The heavy and light chains of this antibody Fv share one patch of a small bacterial protein, an UrcA family protein from Acetobacteraceae. The patch is built from helices. Greasy side chains and two tryptophans fill much of it, while glutamate and arginine residues add charge at several points. All structures and outcomes here are computed rather than measured, and real binding could differ from what the model predicts.

Target sequence: MRLPAILLPALLAVAPAAHAQVDASADATVTGGSVPCSELNNRAMEATLVIRQHASVLSPGIDQDSRVQGIVTLGWLDQWAGRLRGMLDVAESIACFDDGDIETYRRALAMATRVANTAREELLRPSRAAAQQQPPRRRY

Starting binder, heavy then light chain: VH: QVQLQQSGAELSKPGASVKMSCKASGYNFQDYRMHWIKQRPGQGLEWIGYIFVPAGKTEYNQNFKDKATLTADKSSSTAYMELSSLTSEDSAVYYCARLLVLTQYWGQGTTLTVSS VL: DIQLTQSPSSLAVSAGDNVTMSCKSSQSLFENFFGGNYLAWYQQKPGQSPKLLIYWASKRASGVPDRFTGSGSGTDFTLTISRVQVEDLAIYYCHQGEIPITFGGGTKLEIK

The two are predicted to dock like this:
């Protein structure tokens, strides 16, 4: 398997590794064009945790006093969701993850999409005379 | 290389305040919570709280919410903890840490001594 | 808050022995989203910061020798060190990841 460096973004800093080996304890740095399945899974789990942290900021609703911060957080959530999706595409092509792990990561992506879409709708809503203020909505 | 470099030892008097720092490098500071942990000699580890930089979101252990204030400076990738109204009970080593389940990085610790 | 109780508080053994220490949680640590137990084990050698040994109750962190084995589920967890070496002198803490984060009281391991 050839693991393109562009599909494992710099955030992974993937360790040098033997091709698709489960027990490789390599660093996070890619070498030789392959990544051990265990290291890819560790990076996907880390991405999932980062996604959940950013999502936890957005899911109570956008703080109207700091809408710029909501936009920034949404950007990070989208970026990390993209990274996780890329890791899943690679993992599927090289048969790295078991079905339980794949399901977990797909749930994380579904949650990220749901949270991001809700935040986008809230951020794009016109501020109609502030008099139509609505309290933040709890979503998760 | 992820590194958390903490500020140097502090000697303070009762009733004062102290602010210590934790400079992060080797990763995007804004993607991860920064936790703070207290360890007194002969005692275990106590979680103080965390800051999550994108929103300045903080959560505190109830025992520390009137004692500690967590802040951060995005441009310098530095987290801060201020301890107020110091007593001898605040004498301890304080760690900053990036605590994810599978990857964890700890600062070297800042020793605070509170003496009259 | 989730309380973690470690036992024993200390052990003294000879190099080459196998040791087992316990961590019991006041609530189940099974986390439904990931399907795993949110329990980690740390090693803290004298004068050093804690070092992650085990995460998800049973998975070894990078660089940790395979003589360190974590096991258990729900509320009962165990760290086993086979063929203990002199450099394993440390205090071992369990740790759970739900906010507010809590730690066990530690198990001190001494090598005779």
């Amino acid at each position: 398997m050839r693991l393109p460096a562009i599909l494992l973004p710099a955030l992974l800093a993937v360790a040098p590794a033997a091709h698709a080996q489960v027990d490789a304890s390599a660093d996070a740095t890619v070498t030789g064009g392959s990544v051990p399945c265990s290291e890819l899974n560790n990076r996907a789990m880390e991405a999932t945790l980062v996604i959940r942290q950013h999502a936890s900021v957005l899911s109570p609703g956008i703080d109207q006093d700091s809408r710029v911060q909501g936009i920034v957080t949404l950007g990070w959530l989208d970026q990390w969701a993209g990274r996780l999706r890329g890791m899943l595409d690679v993992a599927e092509s090289i048969a790295c993850f078991d079905d339980g792990d794949i399901e977990t990561y797909r749930r994380a992506l579904a949650m990220a999409t749901r949270v991001a879409n809700t935040a986008r709708e809230e951020l794009l809503r016109p501020s109609r005379a502030a008099a139509q203020q609505q309290p933040p909505r709890r979503r998760y | 290389q992820v590194q958390l470099q903490q500020s140097g030892a502090e000697l303070s008097k009762p009733g004062a305040s102290v602010k210590m720092s934790c400079k992060a490098s080797g990763y995007n500071f804004q993607d991860y919570r920064m936790h703070w942990i207290k360890q007194r000699p002969g005692q275990g580890l106590e979680w103080i709280g965390y800051i999550f930089v994108p929103a300045g979101k903080t959560e505190y252990n109830q025992n520390f919410k009137d004692k500690a204030t967590l802040t951060a400076d995005k441009s310098s990738s530095t987290a801060y903890m201020e301890l107020s109204s110091l007593t001898s009970e605040d004498s301890a080593v304080y760690y900053c840490a990036r605590l994810l389940v599978l990857t964890q990085y700890w600062g070297q610790g800042t020793t605070l001594t509170v003496s009259s | 808050d989730i309380q973690l109780t470690q036992s024993p508080s200390s052990l003294a053994v000879s190099a080459g022995d196998n040791v087992t220490m316990s961590c019991k949680s006041s609530q189940s640590l099974f986390e439904n989203f990931f399907g795993g137990n949110y329990l980690a084990w740390y090693q803290q050698k004298p004068g050093q910061s804690p070092k992650l040994l085990i995460y998800w109750a049973s998975k070894r962190a990078s660089g940790v020798p395979d003589r360190f084995t974590g096991s258990g589920s729900g509320t009962d967890f165990t760290l086993t060190i086979s063929r203990v070496q002199v450099e394993d002198l440390a205090i071992y803490y369990c740790h759970q990841g739900e906010i507010p984060i809590t730690f066990g009281g530690g198990t001190k391991l001494e090598i005779k």

Binder residues are numbered sequentially along each chain. In the starting model, heavy Asp31 lay against target Val50 and Trp80, with Tyr32 beside Glu46 and Val50. Heavy Phe52 covered Gln53, His54 and Val57. Further along, heavy Leu100, Val101 and Leu102 lined Asn42, Met45, Glu46 and Leu49. The light chain placed Phe33 and Phe34 over the stretch from Met45 to Arg52 and on to Thr104 and Ala108.

## Heavy Thr103Ile and light Glu31Asn

The first variant combined heavy Thr103Ile with light Glu31Asn, and it ranked lower than the parent sequence. Heavy Thr103 had only grazed target Arg43 and Glu46, whereas light Glu31 formed a salt bridge with Arg52. The model found no reliable placement for the variant, so its new contacts are unknown. Asparagine has no charge and cannot replace that salt bridge, which may have contributed. The parent stayed unchanged.

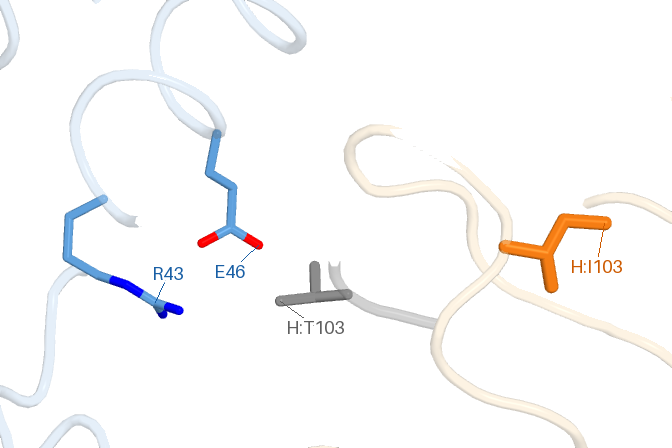
Heavy Thr103Ile laid onto the parent's pose near target Arg43 and Glu46, with the old side chain in gray, the new one in orange and the target residues in blue. Here and below, any dashes link polar atoms that lie close in one sampled model; the text follows the consensus of the predictions, so the two can differ.

## Light Phe33Tyr and Tyr38Trp

Light Phe33Tyr/Tyr38Trp was disfavored by the calculation. Phe33 had packed against target Thr48, Arg52, Thr104 and Ala108, while its backbone hydrogen-bonded to Arg107. Tyr38 had no lasting contact with the target. The variant's pose was too uncertain to read. Tyrosine keeps the ring of phenylalanine but adds a polar hydroxyl, which may suit this packed spot less well, though the change at 38 could also matter. Neither mutation was kept.

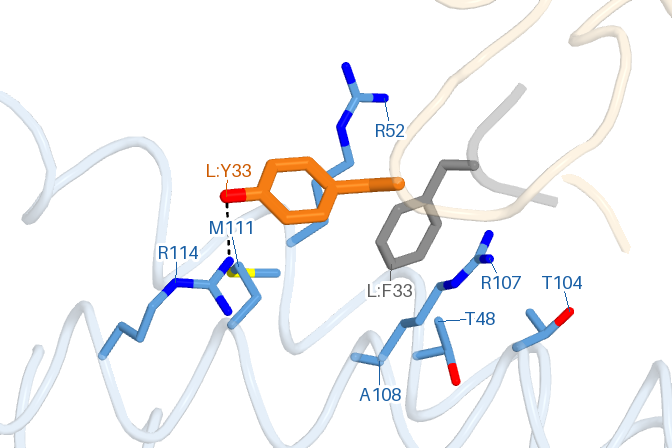
Light Phe33Tyr with target Thr48, Arg52, Thr104, Arg107, Ala108, Met111 and Arg114.

## Heavy Tyr32Gln/Leu100Gly and light Phe34Tyr/Tyr38Arg

Four mutations came together here: heavy Tyr32Gln and Leu100Gly, with light Phe34Tyr and Tyr38Arg. By the model, this variant was less likely to bind than the parent sequence. Heavy Tyr32 had rested on Glu46 and Val50, and heavy Leu100 on Glu46 and Leu49. Light Phe34 had covered Met45, Thr48, Leu49 and Thr104, while Tyr38 lacked a steady contact. No dependable pose emerged. Glycine has no side chain to stand in for Leu100, a plausible part of the loss, but the four effects cannot be separated. The parent remained as it was.

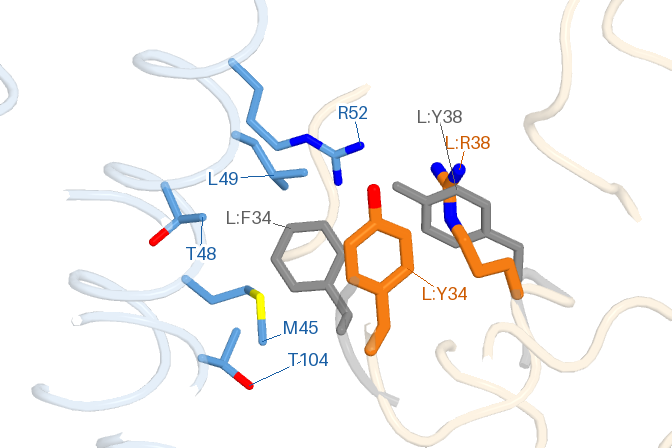
Light Phe34Tyr and Tyr38Arg laid onto the parent's pose, with target Met45, Thr48, Leu49, Arg52 and Thr104.

## Heavy Ala55Gly and light Phe33His

Heavy Ala55Gly with light Phe33His brought a predicted loss. Ala55 had touched target Val57, and Phe33 had held the same packed position described earlier, with its backbone bonded to Arg107. The model could not place the variant with confidence. Histidine is more polar than phenylalanine and may be a poorer partner for the nonpolar part of that position. Losing the small methyl group at 55 may matter too, and the pair was not carried forward.

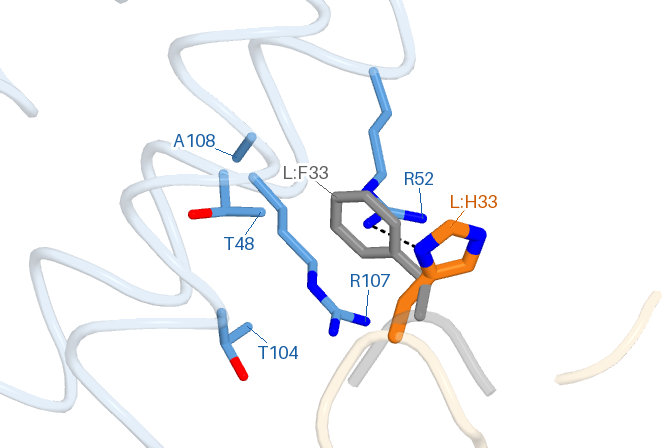
Light Phe33His with target Thr48, Arg52, Thr104, Arg107 and Ala108.

## Heavy Asn28Thr/Asp31Val/Arg33Gln and light Phe34Tyr

Heavy Asn28Thr, Asp31Val and Arg33Gln were joined by light Phe34Tyr, and this variant ranked higher than the parent sequence. Thr28 kept the contact with target Trp76, and Gln33 kept the one with Gln53. Val31 lay against Val50, Trp76 and Trp80, with its backbone hydrogen-bonded to His54; Asp31 had instead bonded to His54 and Trp80. Light Tyr34 packed against Leu49 and Arg52, fewer residues than Phe34 had met.

The pose shifted. Heavy Leu102 reached Glu46, while heavy Arg98 lost its salt bridge with that residue. An uncharged, nonpolar valine plausibly suits the tryptophan-rich surroundings better than aspartate, but no single mutation can claim the gain. All four entered the new parent sequence.

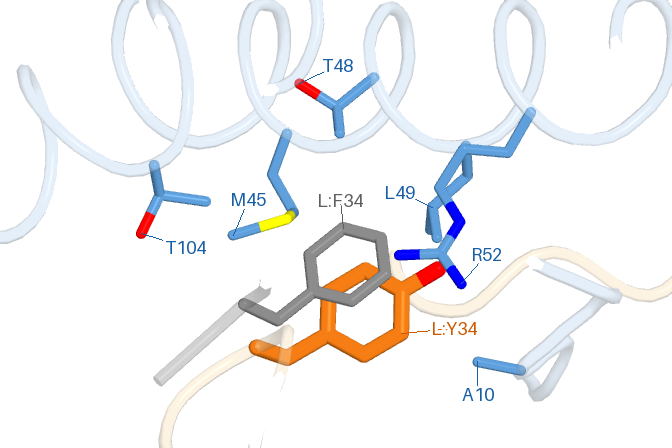
Light Phe34Tyr with target Ala10, Met45, Thr48, Leu49, Arg52 and Thr104.

## Heavy Tyr32Gly/Leu100Arg and light Glu98Asn/Pro100Ala

The next variant carried heavy Tyr32Gly and Leu100Arg plus light Glu98Asn and Pro100Ala. The calculation disfavored it strongly. In the parent, heavy Tyr32 hydrogen-bonded to target Glu46 and packed against Val50, while heavy Leu100 touched Glu46 and Leu49. The two light-chain residues had no steady contact. The variant gave no trustworthy pose. Glycine cannot supply the side-chain contacts of tyrosine, which may explain some of the drop. None of the four was retained.

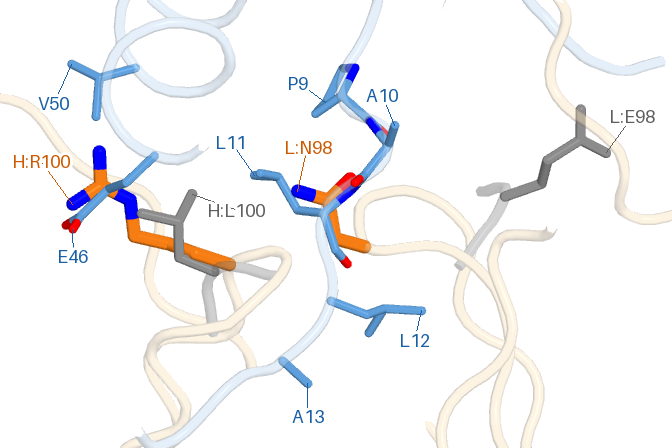
Heavy Leu100Arg and light Glu98Asn laid onto the parent's pose, with target Pro9, Ala10, Leu11, Leu12, Ala13, Glu46 and Val50.

## Heavy Val101Lys and light Gln27Asp

With heavy Val101Lys and light Gln27Asp, the modelled interface deteriorated. Val101 had packed against target Leu49; Lys101 met it only loosely. Light position 27 had no steady contact before or after. The pose also shifted, and heavy Ala55 lost its contact with Val57. A charged lysine is probably a weaker match for leucine than valine is. The parent kept Val101 and Gln27.

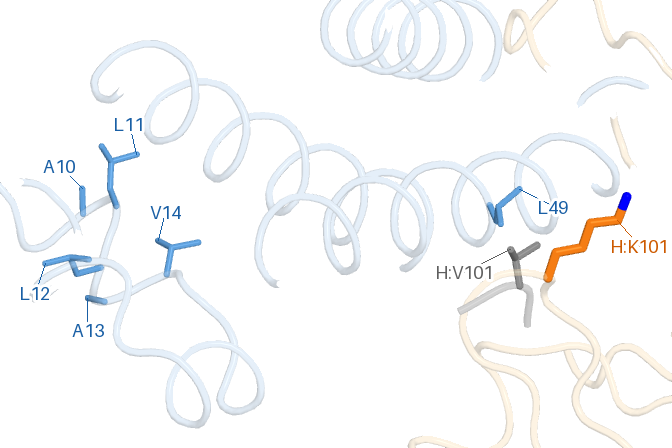
Heavy Val101Lys with target Ala10, Leu11, Leu12, Ala13, Val14 and Leu49.

## Heavy Val31Phe and light Phe33Met

Heavy Val31Phe/light Phe33Met fared far worse in the ranking. Val31 had been in contact with target Val50, Trp76 and Trp80, with its backbone bonded to His54. Light Phe33 retained its backbone bond to Arg107 in this parent. The variant's contacts could not be resolved. Phenylalanine is much larger than valine and may not fit the same space, although the methionine could share the blame. Both changes were dropped.

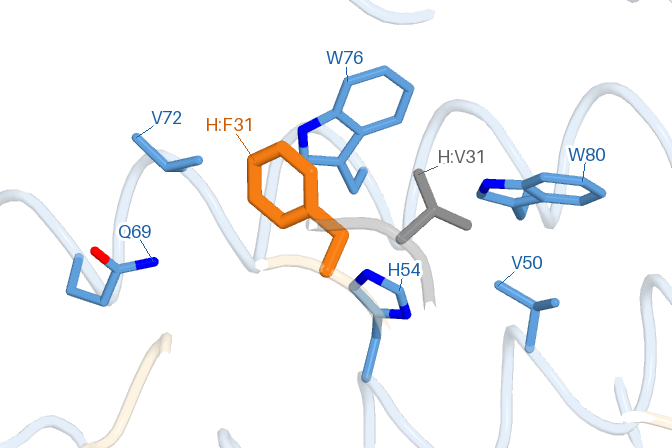
Heavy Val31Phe with target Val50, His54, Gln69, Val72, Trp76 and Trp80.

## Heavy Tyr32Ile and light Phe33Met

Heavy Tyr32Ile joined light Phe33Met in this variant, which was less likely to bind, by the model. Tyr32 had paired a hydrogen bond to target Glu46 with packing on Val50, and light Phe33 had its backbone bond to Arg107. Again, no clear pose was available. Isoleucine is greasy enough for Val50, but its side chain cannot hydrogen-bond to Glu46, a likely cost. The parent sequence stood.

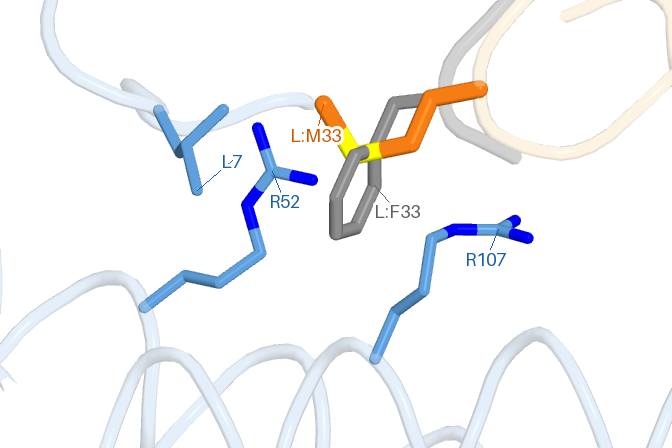
Light Phe33Met laid onto the parent's pose, with target Leu7, Arg52 and Arg107.

## Heavy Phe52Leu and light His95Trp

Heavy Phe52Leu with light His95Trp gave a large predicted gain. Leu52 still met target Gln53 and His54 but gave up Val57. Light position 95 had no steady target contact with either residue, so any benefit from tryptophan there would have to be indirect.

The pose shifted again. The backbone of heavy Gln33 gained a hydrogen bond to Gln53, Pro54 reached Val72, and Lys57 packed against Val57, while Ala55 let go of Val57. The smaller leucine may have allowed this rearrangement, but the two mutations were not tested apart. Both were carried forward.

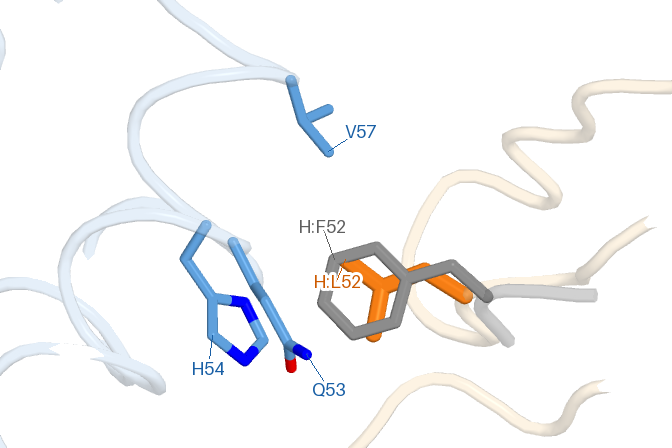
Heavy Phe52Leu with target Gln53, His54 and Val57.

## Heavy Leu102Lys and light Tyr34Phe

Heavy Leu102Lys/light Tyr34Phe ranked lower than the parent. Leu102 had packed against target Met45, but Lys102 turned up beside Asn42 instead. Light Phe34 kept the tyrosine's contacts with Thr48, Leu49 and Arg52. Elsewhere, heavy Lys57 gained a hydrogen bond to Ser56 and light Phe33 lost Met111. Placing a charge where leucine had met methionine is a reasonable suspect. Leu102 and Tyr34 stayed.

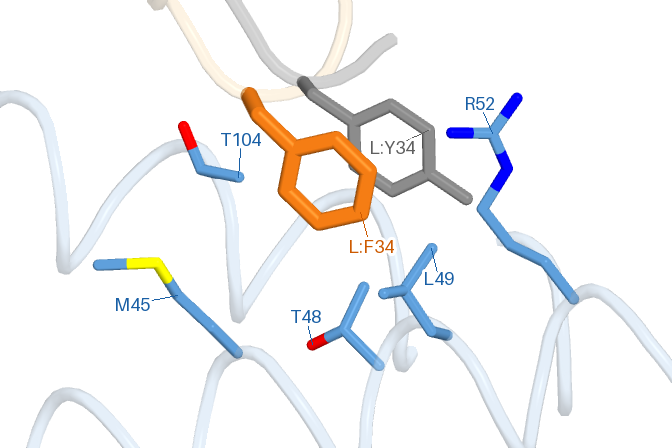
Light Tyr34Phe with target Met45, Thr48, Leu49, Arg52 and Thr104.

## Heavy Tyr32His and light Tyr34Arg

For heavy Tyr32His and light Tyr34Arg, the outcome was a large predicted loss. His32 packed against target Trp80, without the earlier hydrogen bond to Glu46 or contact with Val50. Light Arg34 still touched Thr48 and Leu49 but sat near Arg52, where two positive charges would be expected to repel.

Heavy Leu102 gained Asn42, and light Glu98 formed a salt bridge with Arg52. Against that, light Phe33 lost both its backbone bond to Arg107 and its packing there. The parent was unchanged.

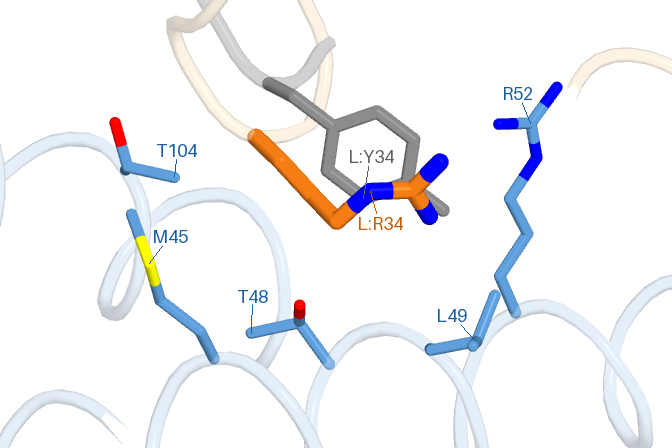
Light Tyr34Arg with target Met45, Thr48, Leu49, Arg52 and Thr104.

## Heavy Thr28Val and light Tyr34Asp

Heavy Thr28Val and light Tyr34Asp together were disfavored by the calculation. Val28 kept the contact with target Trp76. Light Asp34 formed a salt bridge with Arg52 and a backbone hydrogen bond to Thr104, but gave up the tyrosine's packing on Thr48 and Leu49. Heavy Leu102 also picked up Asn42. The aspartate's new polar contacts may not have made up for the missing aromatic ring. Neither mutation was adopted.

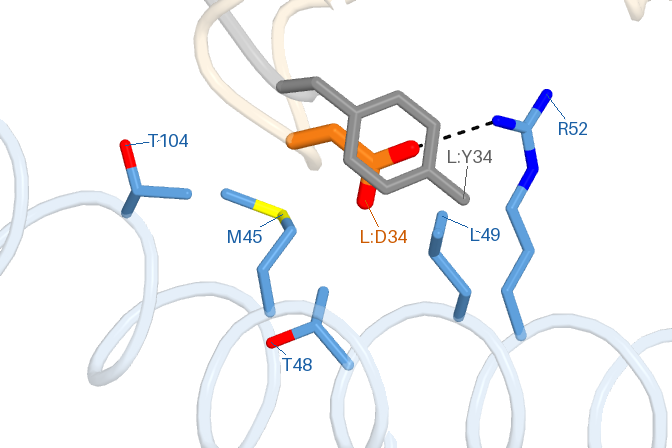
Light Tyr34Asp with target Met45, Thr48, Leu49, Arg52 and Thr104.

## Heavy Pro54Ala and Leu102Ile

Heavy Pro54Ala/Leu102Ile was favored over the parent sequence. Pro54 had packed against target Val72; Ala54 made only light contact with His54, Val72 and Trp76. Ile102 kept Met45 and added Asn42 and Glu46.

Heavy Ala55 regained Val57, though the backbone bond from heavy Gln33 to Gln53 and Leu52's contact with Gln53 were lost. Isoleucine remains nonpolar, which plausibly suits Met45, but credit cannot be divided between the two changes. Both joined the parent.

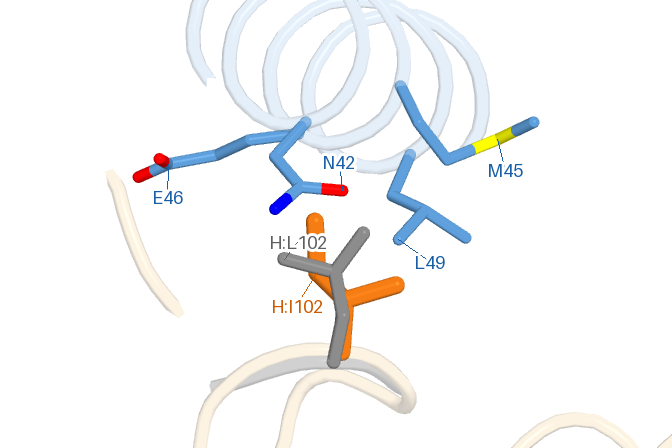
Heavy Leu102Ile with target Asn42, Met45, Glu46 and Leu49.

## Heavy Tyr32Asn/Ala55Ser and light Phe33Glu/Tyr34Asn

Heavy Tyr32Asn and Ala55Ser were combined with light Phe33Glu and Tyr34Asn, and the variant ranked far lower. The parent had heavy Tyr32 on target Glu46 and Val50, and Ala55 on Val57 with a backbone bond to Gln69. Its light Phe33 met Arg52, Arg107, Ala108 and Met111, while Tyr34 met Met45, Thr48, Leu49 and Arg52. The variant's pose was unreliable. Three aromatic rings vanished at once, which probably cost packing. All four mutations were set aside.

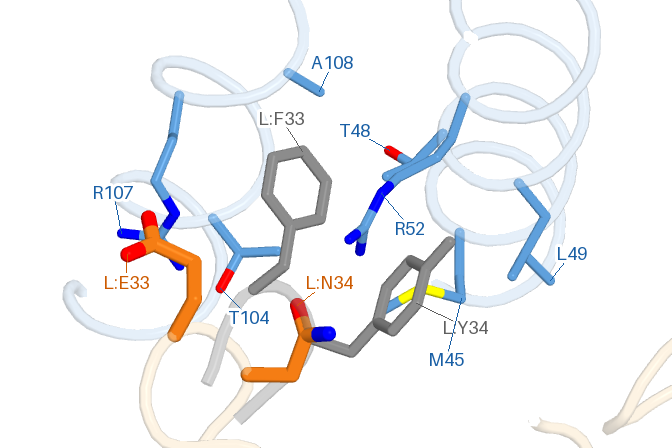
Light Phe33Glu and Tyr34Asn laid onto the parent's pose, with target Met45, Thr48, Leu49, Arg52, Thr104, Arg107 and Ala108.

## Heavy Tyr32Leu/Ala55Val/Lys57Tyr and light Phe33Trp

Heavy Tyr32Leu, Ala55Val and Lys57Tyr with light Phe33Trp produced a predicted loss. Leu32 packed against target Leu49 and Val50 without the hydrogen bond to Glu46. Val55 moved from Val57 to Val72 and Thr73, while Tyr57 touched Val57 and Gln69. Light Trp33 met Ile51, Arg52, Ala55 and Met111, but no longer Arg107 or Ala108.

The pose shifted: heavy Gln33 regained its backbone bond to Gln53, but the one from Val31 to His54 disappeared. Tryptophan's larger size may have displaced it from phenylalanine's position. The parent sequence was retained.

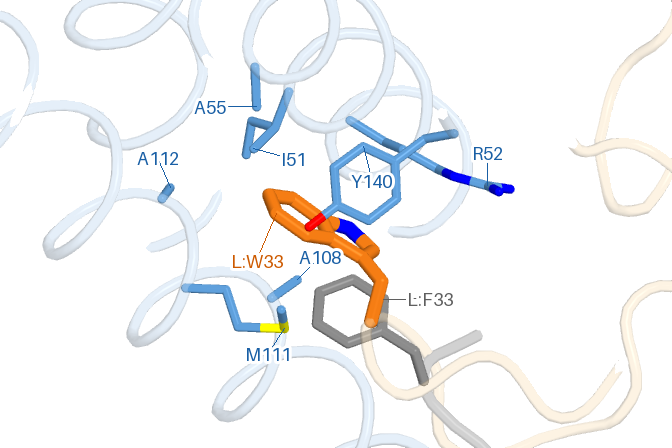
Light Phe33Trp with target Ile51, Arg52, Ala55, Ala108, Met111, Ala112 and Tyr140.

## Heavy Val31Thr/Gln33Phe/Leu52Phe and light Tyr34Phe

Heavy Val31Thr, Gln33Phe and Leu52Phe, together with light Tyr34Phe, left the variant ranked below the parent. Thr31 hydrogen-bonded to target His54 and Trp80 but lost Val50. Phe33 packed against Gln53 and Val57 without glutamine's hydrogen bond to Gln53. Phe52 reached His54, Val57 and Thr73, and light Phe34 matched the tyrosine's contacts.

Light Glu98 gained a salt bridge with Arg52, while heavy Ala55 lost Val57 and light Phe33 lost Arg52. With gains and losses so mixed, the contacts do not clearly explain the result. None of these changes was kept.

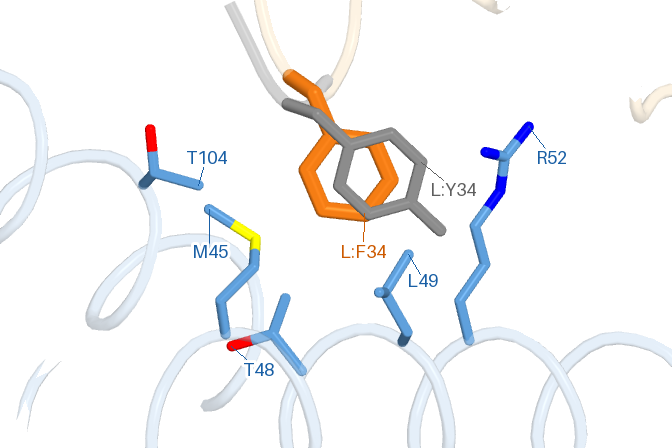
Light Tyr34Phe with target Met45, Thr48, Leu49, Arg52 and Thr104.

## The final design

The best-ranked design is the parent left by heavy Pro54Ala/Leu102Ile, and it ranked far above the start. It carries heavy Asn28Thr, Asp31Val, Arg33Gln, Phe52Leu, Pro54Ala and Leu102Ile, plus light Phe34Tyr and His95Trp. Its modelled interface is confident, and includes salt bridges from heavy Arg98 to target Glu46 and from light Glu31 to Arg52.

Final binder, heavy then light chain: VH: QVQLQQSGAELSKPGASVKMSCKASGYTFQVYQMHWIKQRPGQGLEWIGYILVAAGKTEYNQNFKDKATLTADKSSSTAYMELSSLTSEDSAVYYCARLLVITQYWGQGTTLTVSS VL: DIQLTQSPSSLAVSAGDNVTMSCKSSQSLFENFYGGNYLAWYQQKPGQSPKLLIYWASKRASGVPDRFTGSGSGTDFTLTISRVQVEDLAIYYCWQGEIPITFGGGTKLEIK

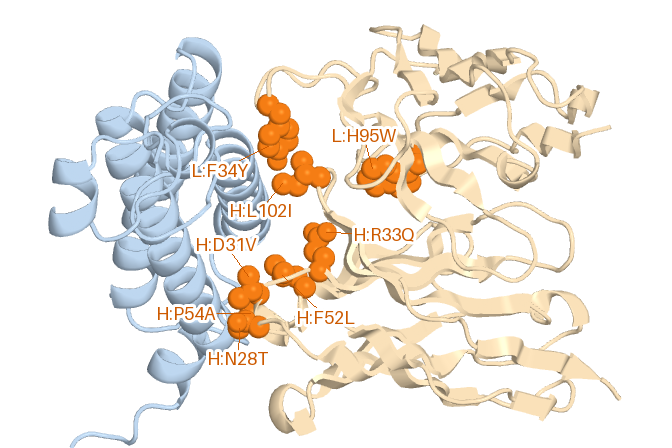
The whole final complex, with the target in pale blue, the binder in pale orange and the side chains that differ from the start as orange spheres.

## What this target wants from a binder

The predictions favor a mostly nonpolar heavy-chain surface with a few well-placed polar groups. Position 31 calls for a compact, nonpolar side chain near Val50, Trp76 and Trp80: valine came with a gain, while phenylalanine and threonine came with losses. Tyrosine at 32 looks worth keeping, since every replacement appeared in a lower-ranked variant. Glutamine at 33 and leucine at 52 are favored over phenylalanine, and small alanine at 55 over glycine, serine or valine. Around Met45 and Leu49, nonpolar residues at 100, 101 and 102 are the safer choice, and lysine at 101 or 102 is best avoided.

On the light chain, phenylalanine at 33 outlasted polar, charged, flexible and larger substitutes. Tyrosine is the favored choice at 34, though phenylalanine made similar contacts there and the reason for its lower rank is unclear. Arginine beside Arg52 is a poor prospect, and even aspartate's salt bridge did not rescue that position. Glu31 offers a better-supported partner for Arg52.

Nearly all these lessons come from mutations made together, so they are leads rather than isolated effects. That caution applies especially to light Trp95, which arrived with a large predicted gain but has no steady target contact to explain it.